User: The target is Cupin 2 conserved barrel domain-containing protein: MKKYSLQKMTRGWFIGDFSPACLKTKAAEAGVKLYKKGDYEEAHFHKVATEVTAIISGKAKVNGRRYGAGDILVIEPGECADFLALEDVRTVVIKIPGAPNDKFIKEGPGNAEHCNPHGGKRKPLPRRRL

The starting nanobody, numbered sequentially along its chain, is: QVQLVESVGGLVQPGDSLRLSCAASGPDINKYIMAWFRQVPGKEREFVSHISRRGRANYADSVEGRFTISRDSAKRTVYLQMNTLAPEDTAAYYCAAVKGYFASLGNPDSIDSWGQGTLVTVSS

Folding the sequences together gives this model.
């Protein structure tokens, strides 16, 4: 049995095809995310991965709706979502499969549910291990 | 690097309105998440509002419904309309620009530029 520390992981990501990782795999990415009140992640989507985000503590706003502890959000491929921490927030995030460079910026108005990744050039965001 | 200058704040009465502006020079502000933060002396800086590159506005719970953020790209300016001001709103207000997709006070590298700050005082 090997012990690791969450604080030594890049932005809480501890399983996936990256370094550091507790388990290197392309099958999934898993992380624990720590947000301070006011932290904001701009709307983005995945082309391949389904993201599952469980809110463990705190309150967040996602696509204009409020969520709290015990809520689990499933974000399908092509579905845009932003994230605003309304207080300090802890989440567990799982992405299946673990697709590298699978985060894209939405073009046009901030409607998360009907992103169209076609029709214009889109650039993958650099992975920031959020 | 974008440079940011806030308008002069002021001393106002409870219930008054005040509009802050943040004038930008350098790169186009449409390439940034633009944000307002505030700081009461002796306390940590806190989130007030931001506006995404695509115009989605978000607010801290304490100001939602009273404050409005907006962007005028032709004037290179971001505004904060502050209505129904209360003594709790007394603070130094800072404009900020974020080039990345993540804006965090907990990650100082996520904030690319700060304004100098402007004091808003709401009498008690």
């Amino acid at each position: 049995m090997k012990k690791y520390s969450l604080q030594k992981m890049t932005r809480g990501w501890f399983i996936g095809d990256f370094s550091p990782a507790c388990l290197k795999t392309k099958a999934a990415e898993a992380g624990v995310k720590l947000y301070k009140k006011g932290d904001y992640e701009e709307a983005h989507f995945h082309k391949v991965a389904t993201e599952v985000t469980a809110i463990i503590s705190g309150k967040a706003k996602v696509n204009g709706r409020r969520y709290g502890a015990g809520d689990i959000l499933v974000i399908e491929p092509g579905e845009c979502a932003d994230f605003l921490a309304l207080e300090d927030v802890r989440t567990v995030v799982i992405k299946i499969p673990g697709a590298p460079n699978d985060k894209f910026i939405k073009e046009g108005p901030g409607n998360a549910e009907h992103c169209n990744p076609h029709g214009g050039k889109r650039k993958p965001l650099p992975r920031r291990r959020l | 690097q974008v440079q940011l200058v806030e308008s002069v704040g002021g001393l106002v009465q409870p219930g008054d309105s005040l509009r802050l502006s943040c004038a930008a020079s350098g790169p186009d502000i449409n390439k940034y998440i633009m944000a307002w933060f505030r700081q009461v002396p002796g306390k940590e800086r806190e989130f007030v509002s931001h506006i995404s590159r695509r115009g989605r506005a978000n607010y801290a719970d304490s100001v939602e419904g009273r404050f409005t953020i907006s962007r005028d790209s032709a004037k290179r300016t971001v505004y904060l309309q502050m209505n129904t001001l209360a003594p709790e709103d007394t603070a130094a207000y800072y404009c900020a620009a974020v080039k990345g997709y993540f804006a965090s006070l907990g990650n100082p590298d996520s904030i690319d530029s700060w304004g100098q700050g402007t004091l808003v005082t709401v009498s008690s």

All structures and binding outcomes here are computed, with nothing measured at the bench. What do the binder replacements H50L and R53D do?

Advisor: Together they are predicted to be deleterious, so the starting design remains the incumbent. In the binder's CDR2, H50 rests against target Y40, while R53 makes a salt bridge and a backbone hydrogen bond to target E42. Aspartate could repel that glutamate, but this design has no reliable modelled placement, and the two effects cannot be separated.

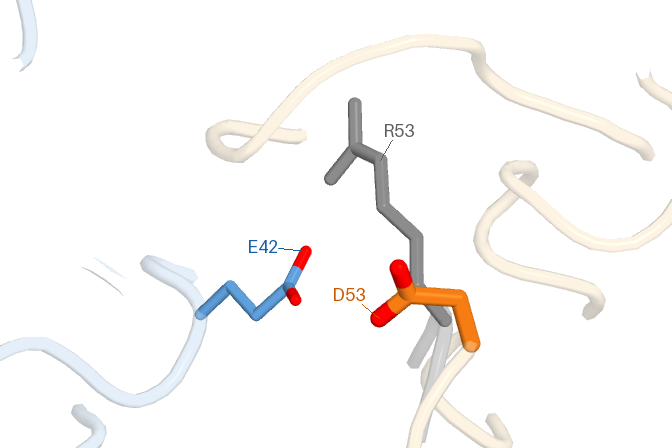
Binder R53D is shown with target E42, with the old side chain gray, the new one orange and the target blue. In every panel, a dashed line is a polar contact in that particular model; some don't hold up in repeat predictions, and the text doesn't count them.

User: What about R53N with S104M?

Advisor: Predicted binding is much weaker. Asparagine lacks the charge that binder R53 offers target E42, and methionine is poorly suited to replace the hydrogen bond from S104, in CDR3, to target D39. Either loss could matter, though the new complex is too uncertain to inspect.

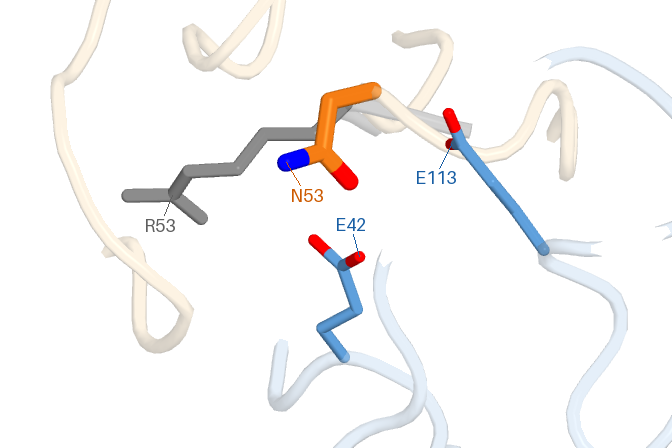
Binder R53N is shown with target E42 and E113.

User: How does A57L fare?

Advisor: It is predicted to be beneficial and becomes the incumbent. Neither alanine nor leucine at this CDR2 position touches the target consistently. Nearby, binder N58 gains contact with target Y40, and binder R54 approaches the similarly charged target K106. The effect may be indirect, as the contacts give no clear explanation.

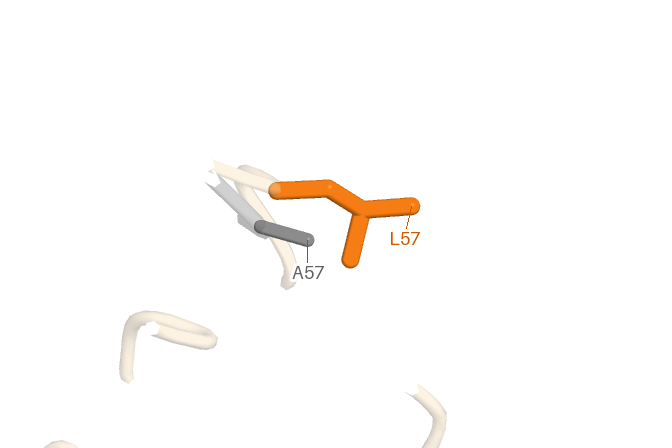
Binder A57L is shown, with no target residue near enough to draw.

User: With A57L carried forward, what do F102R and L105Y do?

Advisor: They weaken predicted binding. In CDR3, F102 lies against target Y35, D39, Y40 and E41. Arginine keeps only E41, forming a salt bridge, and sits near the positive target residues R11 and K103. Binder Y105 meets target G38, whereas leucine only grazed target D39. These gains may not repay the lost aromatic packing and added repulsion.

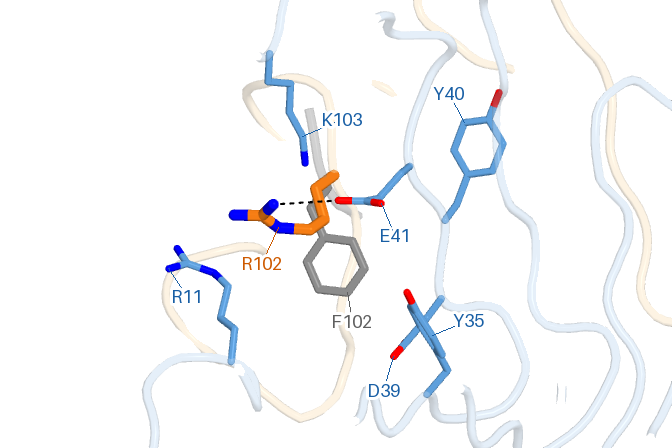
Binder F102R is shown with target R11, Y35, D39, Y40, E41 and K103.

User: And N58L?

Advisor: This replacement is predicted to be strongly deleterious. N58, in CDR2, touches target Y40 and L84, and with leucine the binder cannot be placed confidently. Those neighbours might seem to welcome a hydrophobic side chain, so asparagine's shape or polarity may matter in a way the contacts do not reveal.

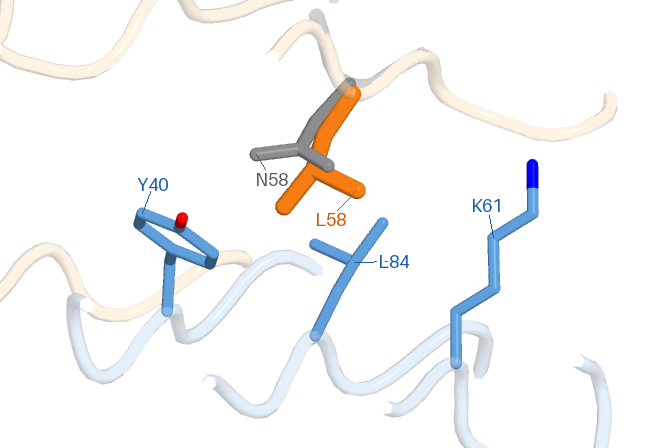
Binder N58L, overlaid on the earlier design's pose, is shown with target Y40, K61 and L84.

User: What happens with R54G and R56I?

Advisor: The pair is predicted to be neutral, and the incumbent stays. In CDR2, R54 contacts target K106 and G110, while R56 touches target N63 and forms salt bridges with D82 and E113. Afterwards the binder shifts: its G54 backbone hydrogen-bonds to target E42, and its I56 rests on target D82. Removing a positive charge beside target K106 may offset the lost salt bridges.

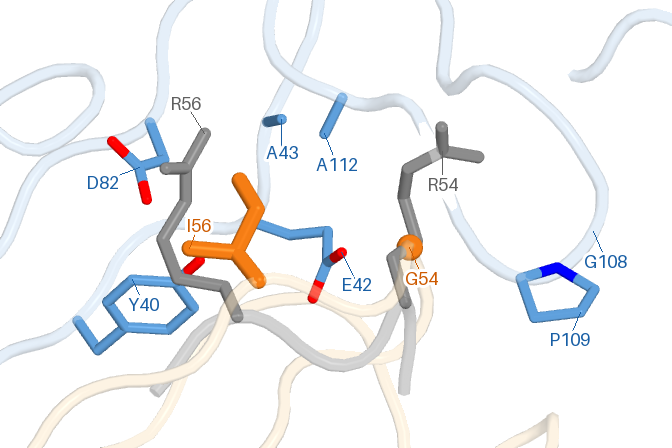
Binder R54G and R56I are shown with target residues including E42, D82 and P109.

User: What about S52F with N107D?

Advisor: Binding is predicted to be far weaker. The small S52, in CDR2, fits against target Y40 and E42, where phenylalanine may be too bulky. N107, in CDR3, has no lasting target contact. No dependable pose emerges, so crowding is only an inference, and N107D may also contribute.

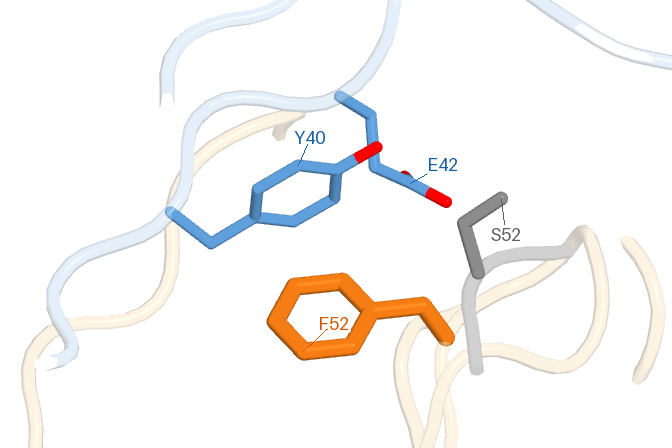
Binder S52F is shown with target Y40 and E42.

User: What does Y101K do?

Advisor: It is predicted to be deleterious. In CDR3, Y101 leans on target K103 and I105 and shares a backbone hydrogen bond with target E42. Lysine preserves that bond but loses the packing and brings a positive charge near target K103, which suggests repulsion.

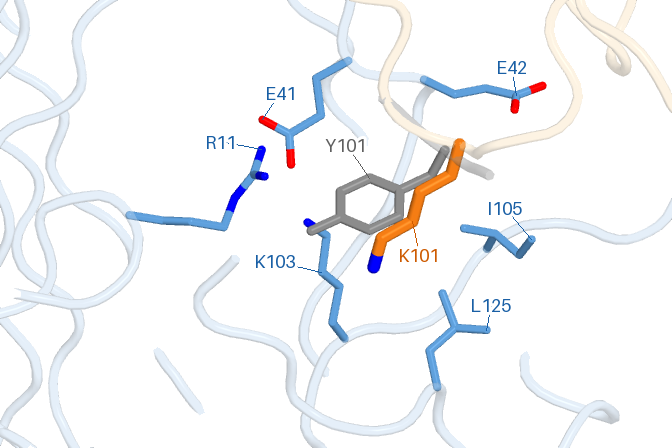
Binder Y101K is shown with target residues including E42, K103 and I105.

User: And Y101G?

Advisor: Predicted binding is about unchanged, and the incumbent keeps its tyrosine. Glycine also gives up the packing against target K103 and I105 while retaining the backbone bond to E42. The ring therefore seems dispensable here, and lysine's penalty more likely comes from what it adds, a positive charge.

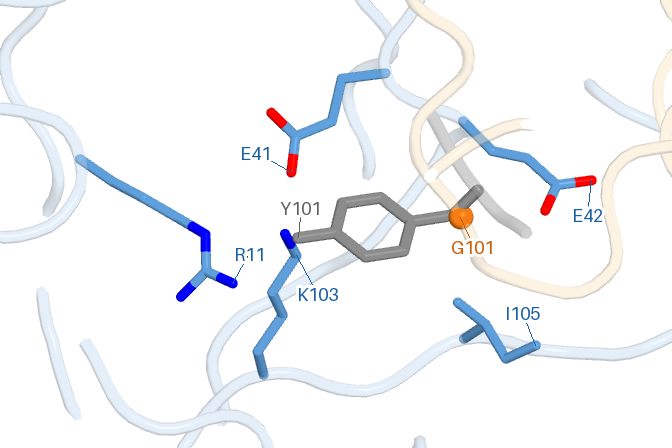
Binder Y101G is shown with target R11, E41, E42, K103 and I105.

User: How does R56I fare alongside A103G?

Advisor: This design is predicted to be strongly deleterious, and its bound arrangement is unresolved. Isoleucine cannot form binder R56's salt bridges to target D82 and E113. A103, in CDR3, pairs its backbone with that of target Y40, and glycine might loosen this segment. R56I is tolerated beside R54G, which casts suspicion on A103G, but neither replacement appears alone.

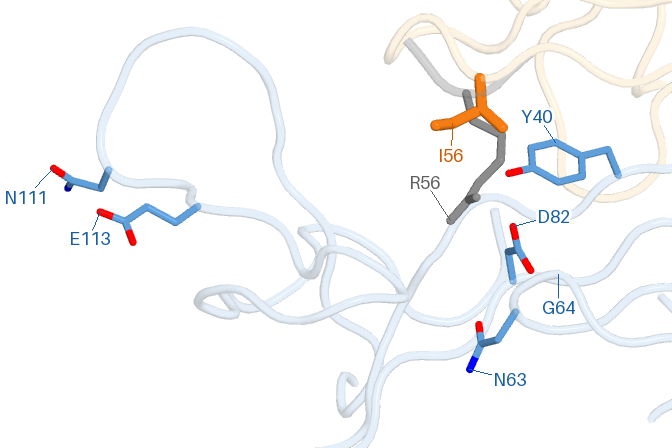
Binder R56I is shown with target residues including N63, D82 and E113.

User: What about I33V, F102M and S104N together?

Advisor: Predicted binding is much weaker. In the incumbent, I33 of CDR1 touches target Y40 and E42, F102 covers target Y35 and D39 through E41, and S104 hydrogen-bonds to target D39. All three replacements thus alter contacts with one short stretch and may spoil the fit, though there is no trustworthy structure to show how.

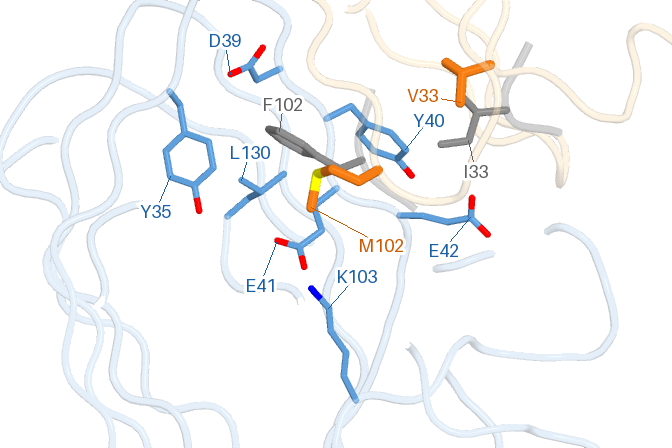
Binder F102M and I33V are shown with target residues including Y35, D39, Y40, E41 and E42.

User: What do R54S and K99L do?

Advisor: They strengthen predicted binding, and both join the incumbent. Binder S54 only brushes target E42 and P109, whereas arginine sat beside the positive target K106. Position 99, in CDR3, makes no stable target contact either way. The binder repositions, and its R56 now hydrogen-bonds to target N63. Relief of repulsion is plausible, but R54G removes the same charge in a neutral design, and K99L could contribute indirectly.

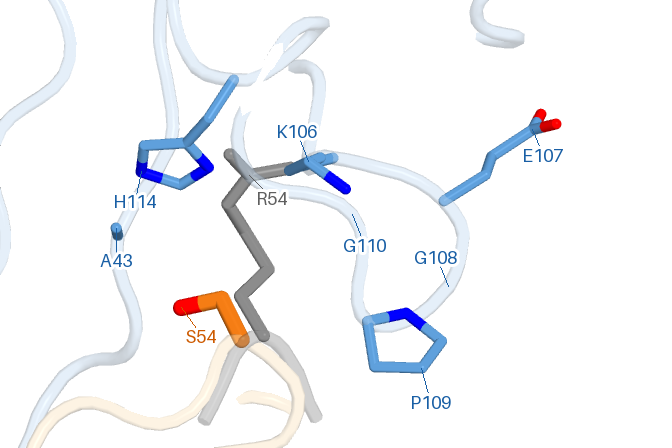
Binder R54S is shown with target residues including K106, P109 and G110.

User: On that background, how do I33T and R53Y fare?

Advisor: They are predicted to be highly deleterious. Binder T33 loses isoleucine's contact with target Y40 and only skims E42. Binder Y53 keeps the backbone bond and packing with target E42 and adds contact with target I105. Lost hydrophobic contact with Y40 is a possible cause, as is the removal of arginine's charge near E42.

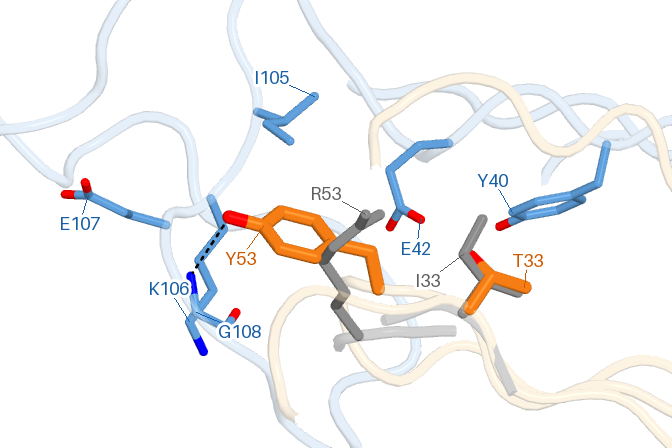
Binder R53Y and I33T are shown with target residues including Y40, E42 and I105.

User: And N30S, K31R and I33L?

Advisor: This CDR1 trio is predicted to be beneficial and is carried forward. Binder S30 lightly touches target G108 and P109, where asparagine had no steady partner. Binder position 31 still lacks a persistent contact, and L33 sits against target Y40 as isoleucine did. These small differences do not identify which replacement helps.

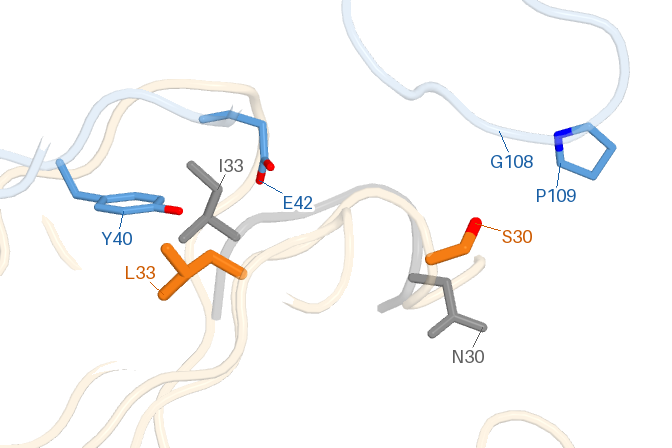
Binder I33L and N30S are shown with target Y40, E42, G108 and P109.

User: What happens with Y101Q, F102K and L105I?

Advisor: Predicted binding becomes far weaker. Binder Q101 retains the backbone bond to target E42 but loses tyrosine's hydrogen bond to target E107. Binder K102 trades packing against target D39 and Y40 for a salt bridge with E41, close to target K33 and K103. Binder I105 preserves leucine's contacts with target G38. The resemblance to F102R suggests that positive charge suits position 102 poorly, although neither design isolates it.

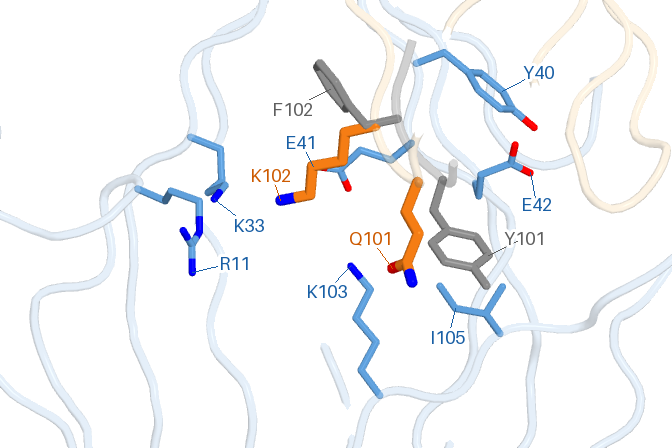
Binder Y101Q and F102K are shown with target residues including K33, Y40, E41, E42 and K103.

User: What about R53W with S104N?

Advisor: The pair is predicted to be strongly deleterious. Binder W53 keeps the backbone bond to target E42 and adds packing against target E42 and I105. Binder N104 still hydrogen-bonds to target D39 and also reaches the backbone of target K37, while binder L105 stops packing against target G38. The contacts explain this poorly, since most are kept or added.

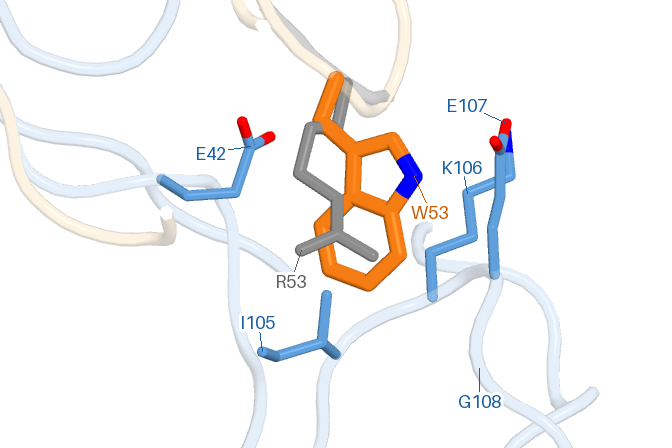
Binder R53W is shown with target E42, I105, K106, E107 and G108.

User: How do S52K, R56N and F102M fare?

Advisor: Much weaker binding is predicted, with no credible docked arrangement. Lysine may crowd the spot where binder S52 touches target Y40 and hydrogen-bonds to E42. Asparagine cannot keep binder R56's salt bridge to target D82, and methionine removes the ring lying along target D39 through E41. Their separate effects are unknown.

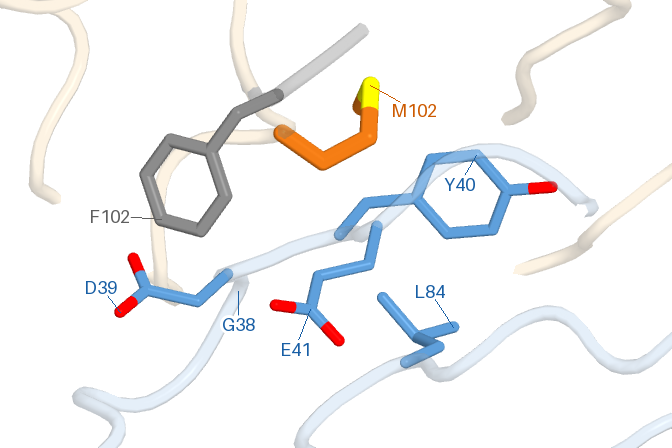
Binder F102M, overlaid on the earlier design's pose, is shown with target G38, D39, Y40, E41 and L84.

User: Which design is best overall, and what does this target want?

Advisor: The best carries N30S, K31R, I33L, R54S, A57L and K99L. Its predicted binding is far stronger than the starting design's, and its interface is modelled confidently. Its sequence is: QVQLVESVGGLVQPGDSLRLSCAASGPDISRYLMAWFRQVPGKEREFVSHISRSGRLNYADSVEGRFTISRDSAKRTVYLQMNTLAPEDTAAYYCAAVLGYFASLGNPDSIDSWGQGTLVTVSS

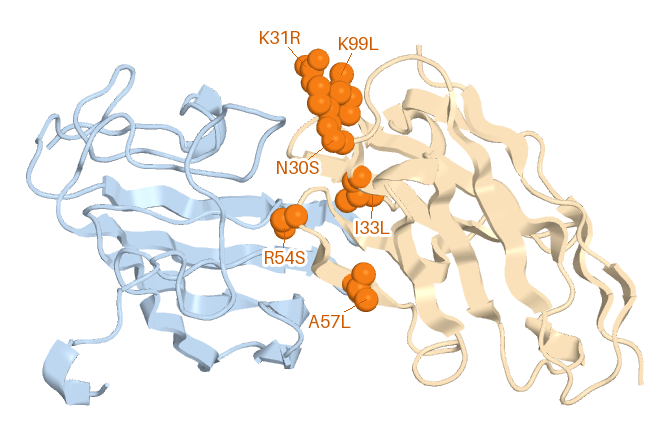
The final complex shows the target in pale blue and the binder in pale orange, with side chains that differ from the start as orange spheres.

The predictions favor a binder that grips target G38 through E42. In CDR3, the backbones of Y101, A103 and L105 pair with target E42, Y40 and G38, respectively, supported by an aromatic F102 and a small S104 that hydrogen-bonds to target D39. Binder L33, H50 and S52 surround target Y40, with leucine or isoleucine apparently suiting position 33. Target E42 takes hydrogen bonds from the binder's small, polar S52 and S54 and its R53 backbone. Further out, binder R56 pairs with target D82, binder N58 touches target L84, and the acidic framework residues D61 and E64 pair with target R66.

The predictions argue most directly against leucine at binder position 58 and lysine at 101. Combined replacements also suggest avoiding bulk at 52, positive charge at 102, glycine at 103, and the loss of R53, F102 or S104.